# Reading the interface between a minibinder and a DinB superfamily protein

The target is a DinB superfamily protein from Roseivirga pacifica, and the sequence shown may be a single domain of it. The site combines a histidine-rich helical surface with a neighbouring loop.

Target sequence: MRTDYKLKEITLAAFEEFLMVTEGQVNYKPTPEKWSAKEVLGHLIDSACNNHGRFVRAQFTEQLEIESYAQNEWVEIQDYQNQDWQDLLIMWRQYNLLLSNLMFNTPPATREKADSISGFQAYGKNLQETPNTLGYLMEDYVAHLKHHLGQIRTLISAEE

The binder is an 87-residue helical minibinder that initially meets the site mainly through helix 1.

Starting sequence: MTYEEYLDLLSSLRFALAEGELDLSPEDAAAALAIMEEALREMGRTGSFDEARRVEALRAKLSPEDFEKVMASINAFFGQNGSDRRR

Every structure and binding outcome described here is a computational prediction, not a measurement. All mutations are in the binder, and each variant is built on and compared with the working design, meaning the best one so far.

## Helices 1 and 2 beside the target loop

With Glu37Val in helix 2, would the binder be expected to hold the target more firmly?

Result: No, far less firmly in the prediction. Glu37 only grazes the target's Leu127, yet the valine variant cannot be placed reliably on the target. So faint a contact does not explain so large a loss. The starting sequence remains the working design.

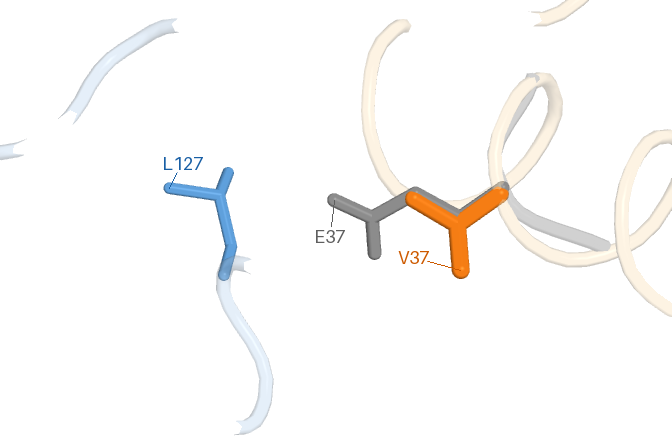
Glu37Val beside target Leu127, with the old side chain in gray, the new one in orange and the target in blue. Dashes in these pictures mark polar contacts in a single prediction; the description keeps to bonds found in a majority of the models.

Does Arg14Lys, in helix 1, improve the binder's predicted affinity?

Result: No, predicted affinity drops sharply. Arg14 rests against Tyr123 and Leu127 in the target loop, whereas the lysine variant has no dependable bound structure. Both residues are positive, which suggests that arginine's longer reach or flat guanidinium group matters beyond its charge. Arg14 stays.

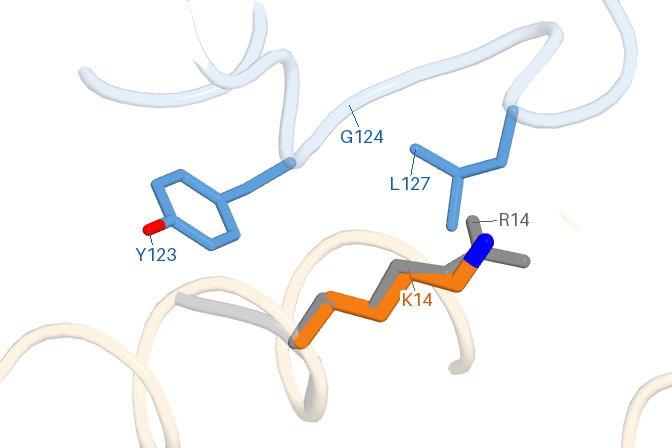
Arg14Lys with target Tyr123, Gly124 and Leu127.

## Helix 1 and the target histidines

Is predicted binding lower or higher after Glu19Leu in helix 1?

Result: Much lower in the model. Glu19 hydrogen-bonds to the target's His144 and His148 and lies against its Gln71. With leucine, no convincing complex emerges. A hydrocarbon side chain cannot form those bonds and probably leaves the histidines without a polar partner, so Glu19 is retained.

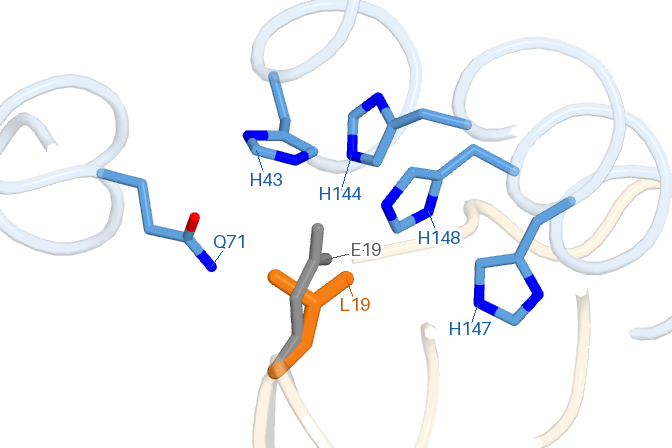
Glu19Leu among target His43, Gln71, His144, His147 and His148.

Would Glu19Gln, at the same position, give a firmer predicted hold?

Result: No, the computed hold is far weaker. The binder's placement becomes uncertain, and the bonds to target His144 and His148 can no longer be assumed. Glutamine has nearly the shape of glutamate and can hydrogen-bond, but it is neutral, so the charged carboxylate appears to matter. The working design is unchanged.

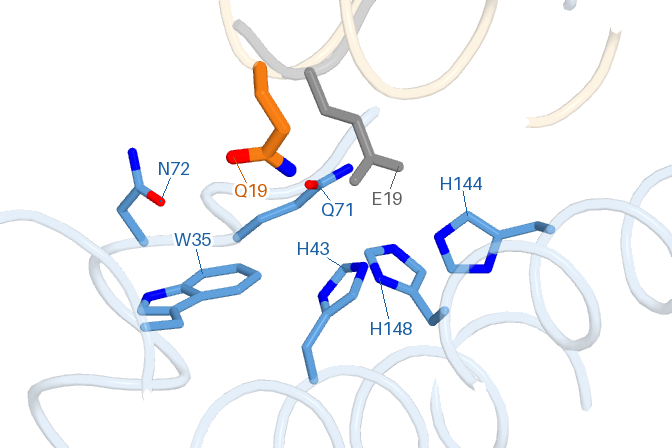
Glu19Gln with target residues including His43, Gln71, His144 and His148.

Does modelled affinity improve with Phe15Lys in helix 1?

Result: No, modelled affinity falls steeply. The Phe15 ring nestles against target Ala143, His144 and His147 and reaches Tyr123 and Gly124 in the target loop. The lysine variant finds no well-defined position. A flexible, charged chain is probably a poor substitute for that broad nonpolar surface, and Phe15 stays.

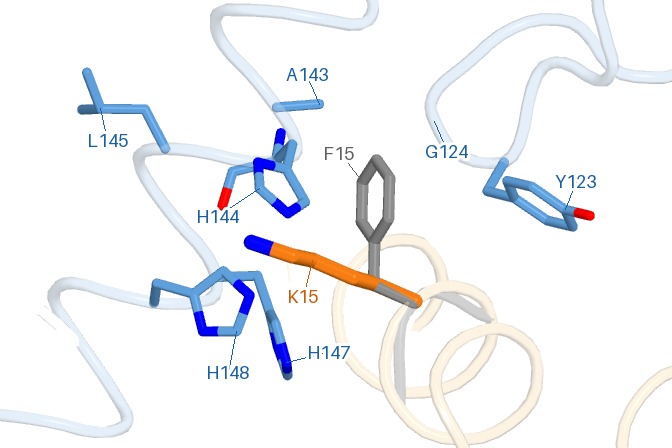
Phe15Lys with target residues including Tyr123, Gly124, Ala143, His144 and His147.

## Across helices 1 and 2

After Leu40Val in helix 2, is binding predicted to be lower or higher?

Result: Predicted binding is higher, and Leu40Val joins the working design. Neither leucine nor valine touches the target consistently at this stage. Elsewhere, binder Leu7 comes to rest on target Lys125 and binder Asp8 forms a salt bridge with that lysine, while binder Phe15 loses contact with target Gly124. The smaller side chain may act indirectly, by changing how the binder's helices settle together.

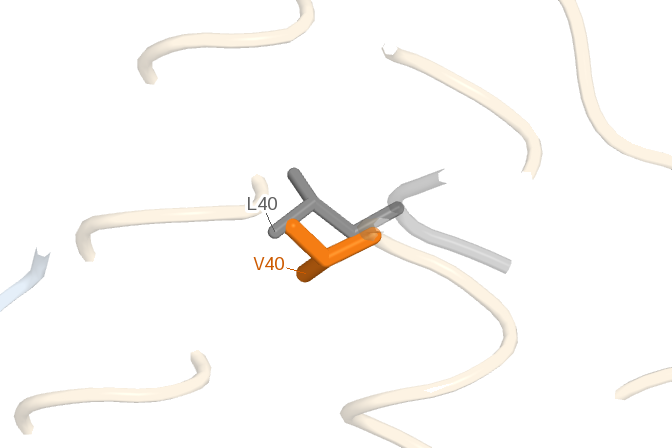
Leu40Val, with no target residue near enough to be drawn.

With Val40 in place, would Phe15Lys make the modelled binder hold on more firmly?

Result: No, much less firmly in the model. Here Phe15 lies against target Tyr123, Ala143, His144 and His147, and lysine again leaves the bound arrangement unresolved. The need for the ring seems to persist despite the change in helix 2, and the mutation is set aside.

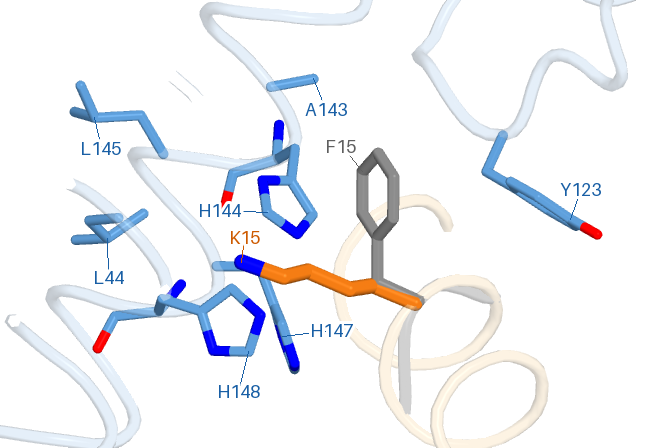
Phe15Lys with target residues including Tyr123, Ala143, His144 and His147.

Does Ala18Glu/Glu37Val, spanning helices 1 and 2, improve predicted affinity?

Result: Yes, predicted affinity improves, and both mutations are carried forward. Ala18 lay against target Tyr123, but Glu18 only brushes target Gln121. Val37 now sits against Tyr123, whereas Glu37 had no lasting contact in the working design.

The binder also shifts. Its Leu10 meets target Tyr123, and its Arg14 gains contact with target Ala122 and a salt bridge to target Asp140. In exchange, binder Glu4 and Asp8 lose their salt bridges to target Lys125, and binder Ser11 leaves target Gly124.

Nonpolar packing around the tyrosine ring is a plausible benefit, but neither mutation can take the credit alone. Glu37Val by itself fared far worse in the starting design, so its effect appears to depend on Glu18, Val40 or both.

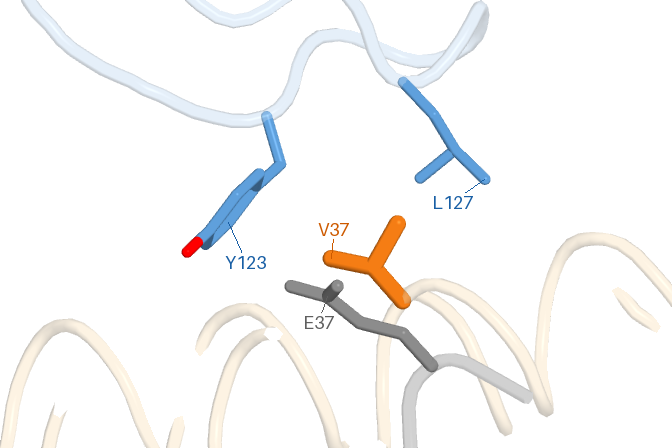
Glu37Val with target Tyr123 and Leu127.

Is computed binding lower or higher after Arg41Ile in helix 2?

Result: Computed binding is far lower. Arg41 leans on target Leu127, and the isoleucine variant yields no trustworthy complex. Although isoleucine is nonpolar like that leucine, its short, branched chain may not reach as far as arginine's. Arg41 is kept.

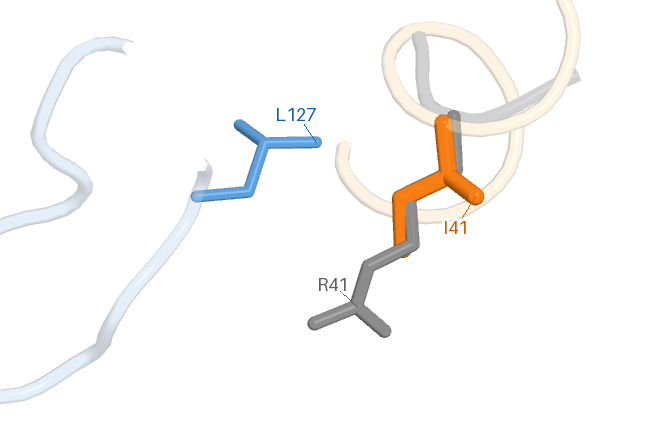
Arg41Ile beside target Leu127.

## Along the target's helical surface

Would Glu21Gln, in the loop after helix 1, be expected to tighten the binder's hold?

Result: No, the expected hold is much looser. Glu21 hydrogen-bonds to target His147, and with glutamine the binder has no reliable placement. As at position 19, a neutral amide seems unable to stand in for a carboxylate beside a histidine. Glu21 stays.

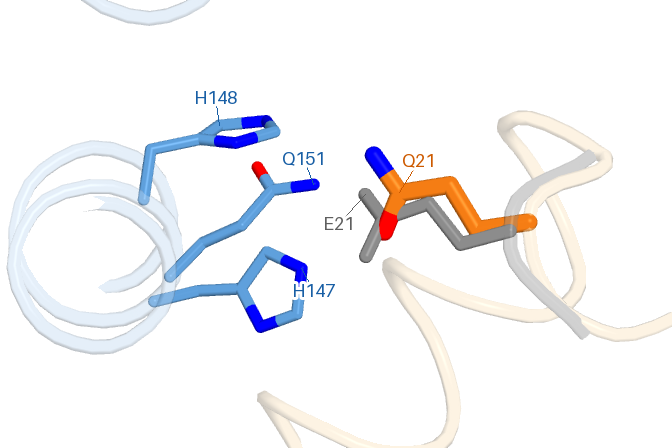
Glu21Gln with target His147, His148 and Gln151.

Does Phe15Lys/Gln80Arg, in helices 1 and 4, raise the computed affinity?

Result: No, computed affinity drops greatly, and neither mutation is kept. In the working design, Phe15 contacts target Asp140, Ala143, His144 and His147, while Gln80 lies over target Gly150 and hydrogen-bonds to target Thr154. The variant's position is too uncertain to assign contacts. Phe15Lys could account for the loss, given its earlier results, so the effect of Gln80Arg remains unknown.

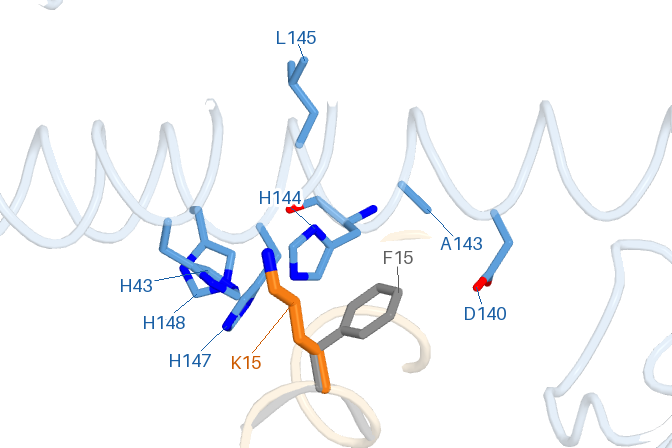
Phe15Lys with target residues including Asp140, Ala143, His144 and His147.

Does Glu19Asp in helix 1 leave predicted binding lower or higher?

Result: Far lower in the prediction. Glu19 now hydrogen-bonds to target His43, His144 and His148, while Asp19 bonds only to target Gln71. Binder Arg14 also loses contact with target Tyr123, binder Phe15 with target Asp140, and binder Gln80 gives up its bond to target Thr154. Aspartate keeps the charge but is one carbon shorter, apparently too short to reach the histidines. Glu19 is retained.

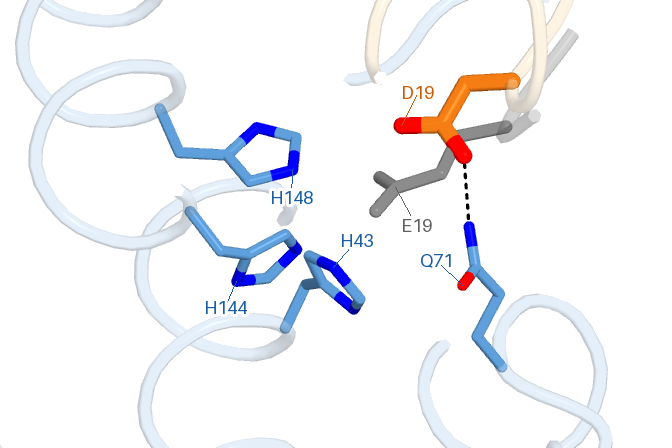
Glu19Asp with target His43, Gln71, His144 and His148.

If the binder loop carried Glu21Pro, would the predicted grip be firmer?

Result: No, the predicted grip is far weaker. Proline has no side-chain group to replace the hydrogen bond from Glu21 to target His147, and no clear binding mode emerges. Its ring may also constrain the loop, although the glutamine result suggests that losing the carboxylate is damaging enough. The working design stands.

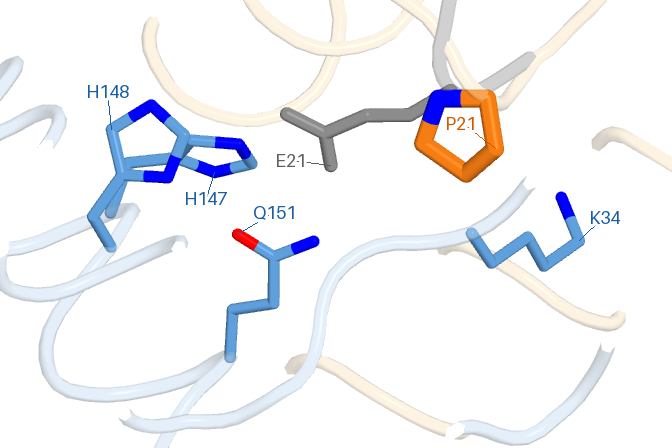
Glu21Pro with target Lys34, His147, His148 and Gln151.

Is affinity expected to improve with Glu19Thr in helix 1?

Result: No, expected affinity falls a long way, and Glu19 stays. Threonine is short and neutral, so its hydroxyl probably cannot replace the bonds to target His43, His144 and His148. The model leaves the variant's position in doubt. Together with leucine, glutamine and aspartate, it points to a need for both reach and negative charge.

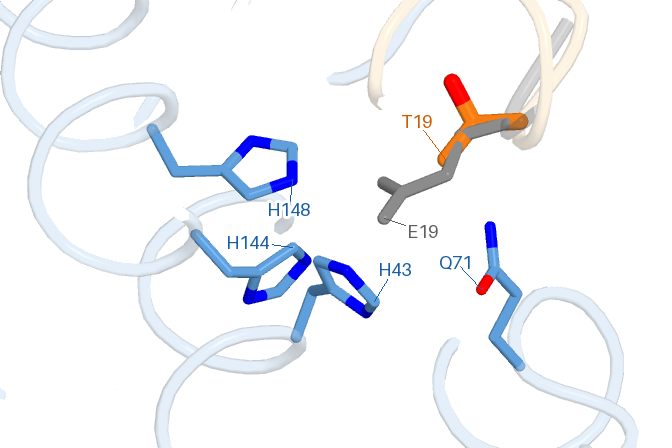
Glu19Thr with target His43, Gln71, His144 and His148.

Is modelled binding lower or higher after Ala76Tyr in helix 4?

Result: Modelled binding is lower, so Ala76 remains. Alanine hardly reaches target Thr154, whereas tyrosine presses against it and hydrogen-bonds to it. Binder Phe77 also gains contact with target His147. These additions do not explain the decline, and they show that a design can touch more of the target and still fare worse.

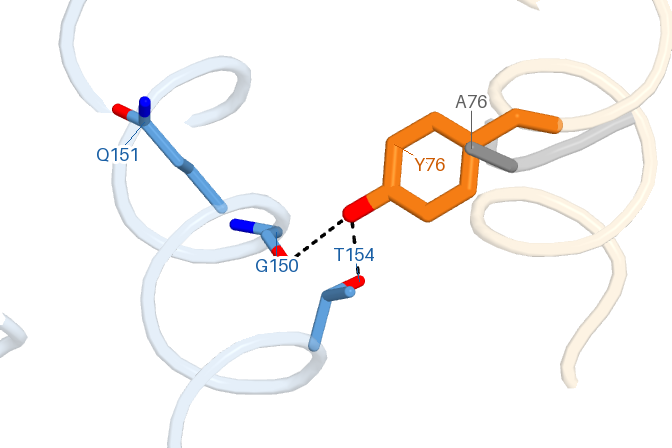
Ala76Tyr with target Gly150, Gln151 and Thr154.

## The N-terminal part of helix 1

With Tyr6Ala, would the binder be predicted to hold the target more firmly?

Result: Yes, more firmly in the prediction, and Tyr6Ala enters the working design. Neither side chain makes a persistent contact with the target, but binder Arg14 gains a hydrogen bond to the backbone of target Gln121. Removing the bulky ring may let helix 1 settle differently, and alanine generally suits helices, though both explanations are inferences.

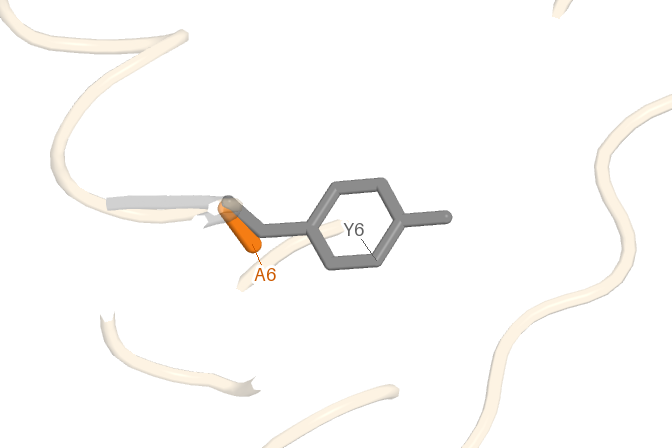
Tyr6Ala, with no target residue close enough to appear.

Does Leu10Met/Ser12His improve the predicted affinity?

Result: No, predicted affinity drops heavily, and the pair is set aside. Leu10 rests on target Tyr123, while Met10 lies against target Leu127 instead. His12, like Ser12, both touches and hydrogen-bonds to target His147. Binder Tyr3 loses its bond to the backbone of target Lys125, and binder Phe15 loses contact with target Asp140. Altered packing at position 10 or extra bulk at position 12 could be responsible, but this design cannot separate them.

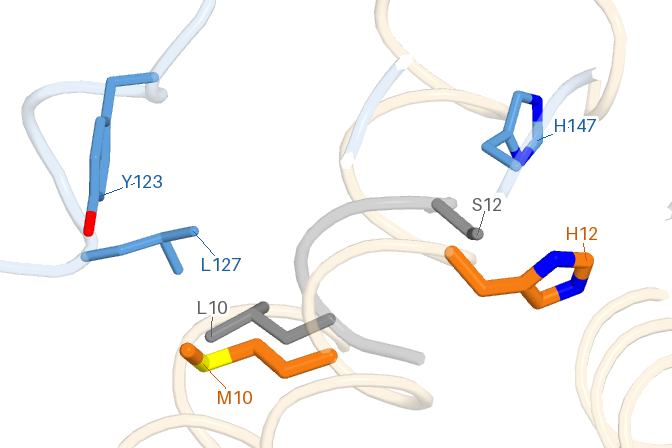
Leu10Met/Ser12His with target Tyr123, Leu127 and His147.

After Tyr3Asp, is the computed binding lower or higher?

Result: Computed binding is lower, and Tyr3 is kept. Tyrosine hydrogen-bonds to the backbone of target Lys125, whereas aspartate finds no regular partner on the target. The binder shifts, so that its Leu10 leaves target Tyr123 and its Arg14 loses the bond to the backbone of target Gln121.

In return, the backbones of binder Ser12 and Glu21 bond to target His147 and Lys34, respectively, and binder Asp23 forms a salt bridge with that lysine. These gains apparently do not make up for the lost contacts with the target loop.

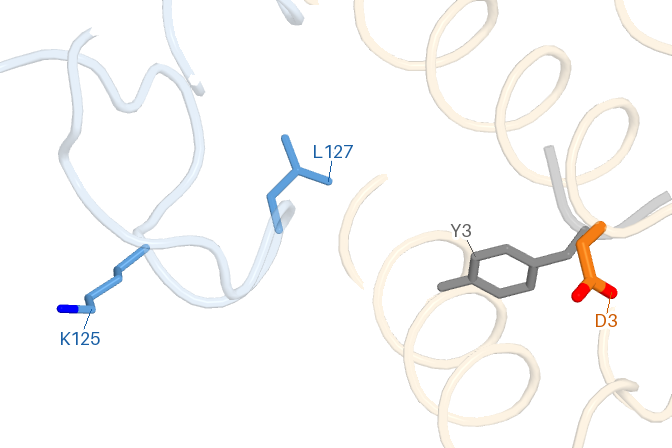
Tyr3Asp with target Lys125 and Leu127.

## The whole interface

The best design overall carries Tyr6Ala/Ala18Glu/Glu37Val/Leu40Val and is predicted to bind far better than the start, with a confidently modelled interface.

Final sequence: MTYEEALDLLSSLRFALEEGELDLSPEDAAAALAIMVEAVREMGRTGSFDEARRVEALRAKLSPEDFEKVMASINAFFGQNGSDRRR

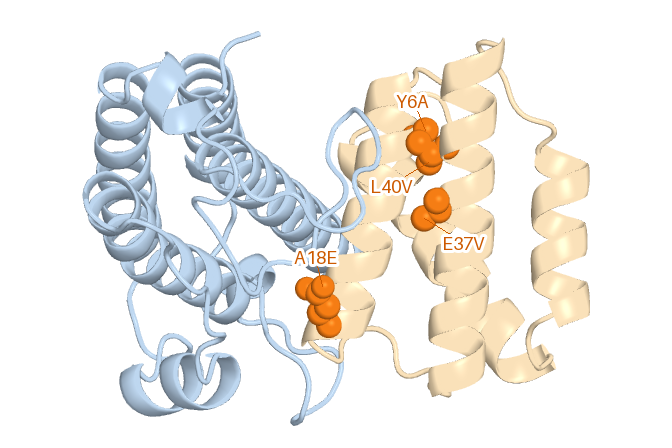
The final complex, with the target in pale blue, the binder in pale orange and the side chains that differ from the start as orange spheres.

Against the target's histidines, the predictions favor an aromatic ring flanked by glutamates. Binder Phe15 covers target Asp140, Ala143, His144 and His147. Binder Glu19 reaches target His43, His144 and His148, while binder Glu21 and Ser12 bond to target His147. Nearby, binder Asp8 pairs with target Lys146, and the polar Gln80 of the binder bonds to target Gly150 and Thr154, though positions 8, 12 and 80 are never varied alone.

At the target loop, they favor arginine at binder position 14, which engages target Gln121, Ala122 and Tyr123 while pairing with target Asp140. The binder's nonpolar Leu10 and Val37 meet target Tyr123, its Val40 and long Arg41 meet target Leu127, and its Tyr3 and Leu7 engage target Lys125. Smaller residues at binder positions 6 and 40 seem to help indirectly, and Val37 is supported only alongside Glu18 and Val40.

Within the binder, the predictions argue against shortening or neutralizing Glu19, removing the carboxylate of Glu21, and placing lysine at position 14 or 15. They also disfavor isoleucine at 41, aspartate at 3, tyrosine at 76 and the Leu10Met/Ser12His pair.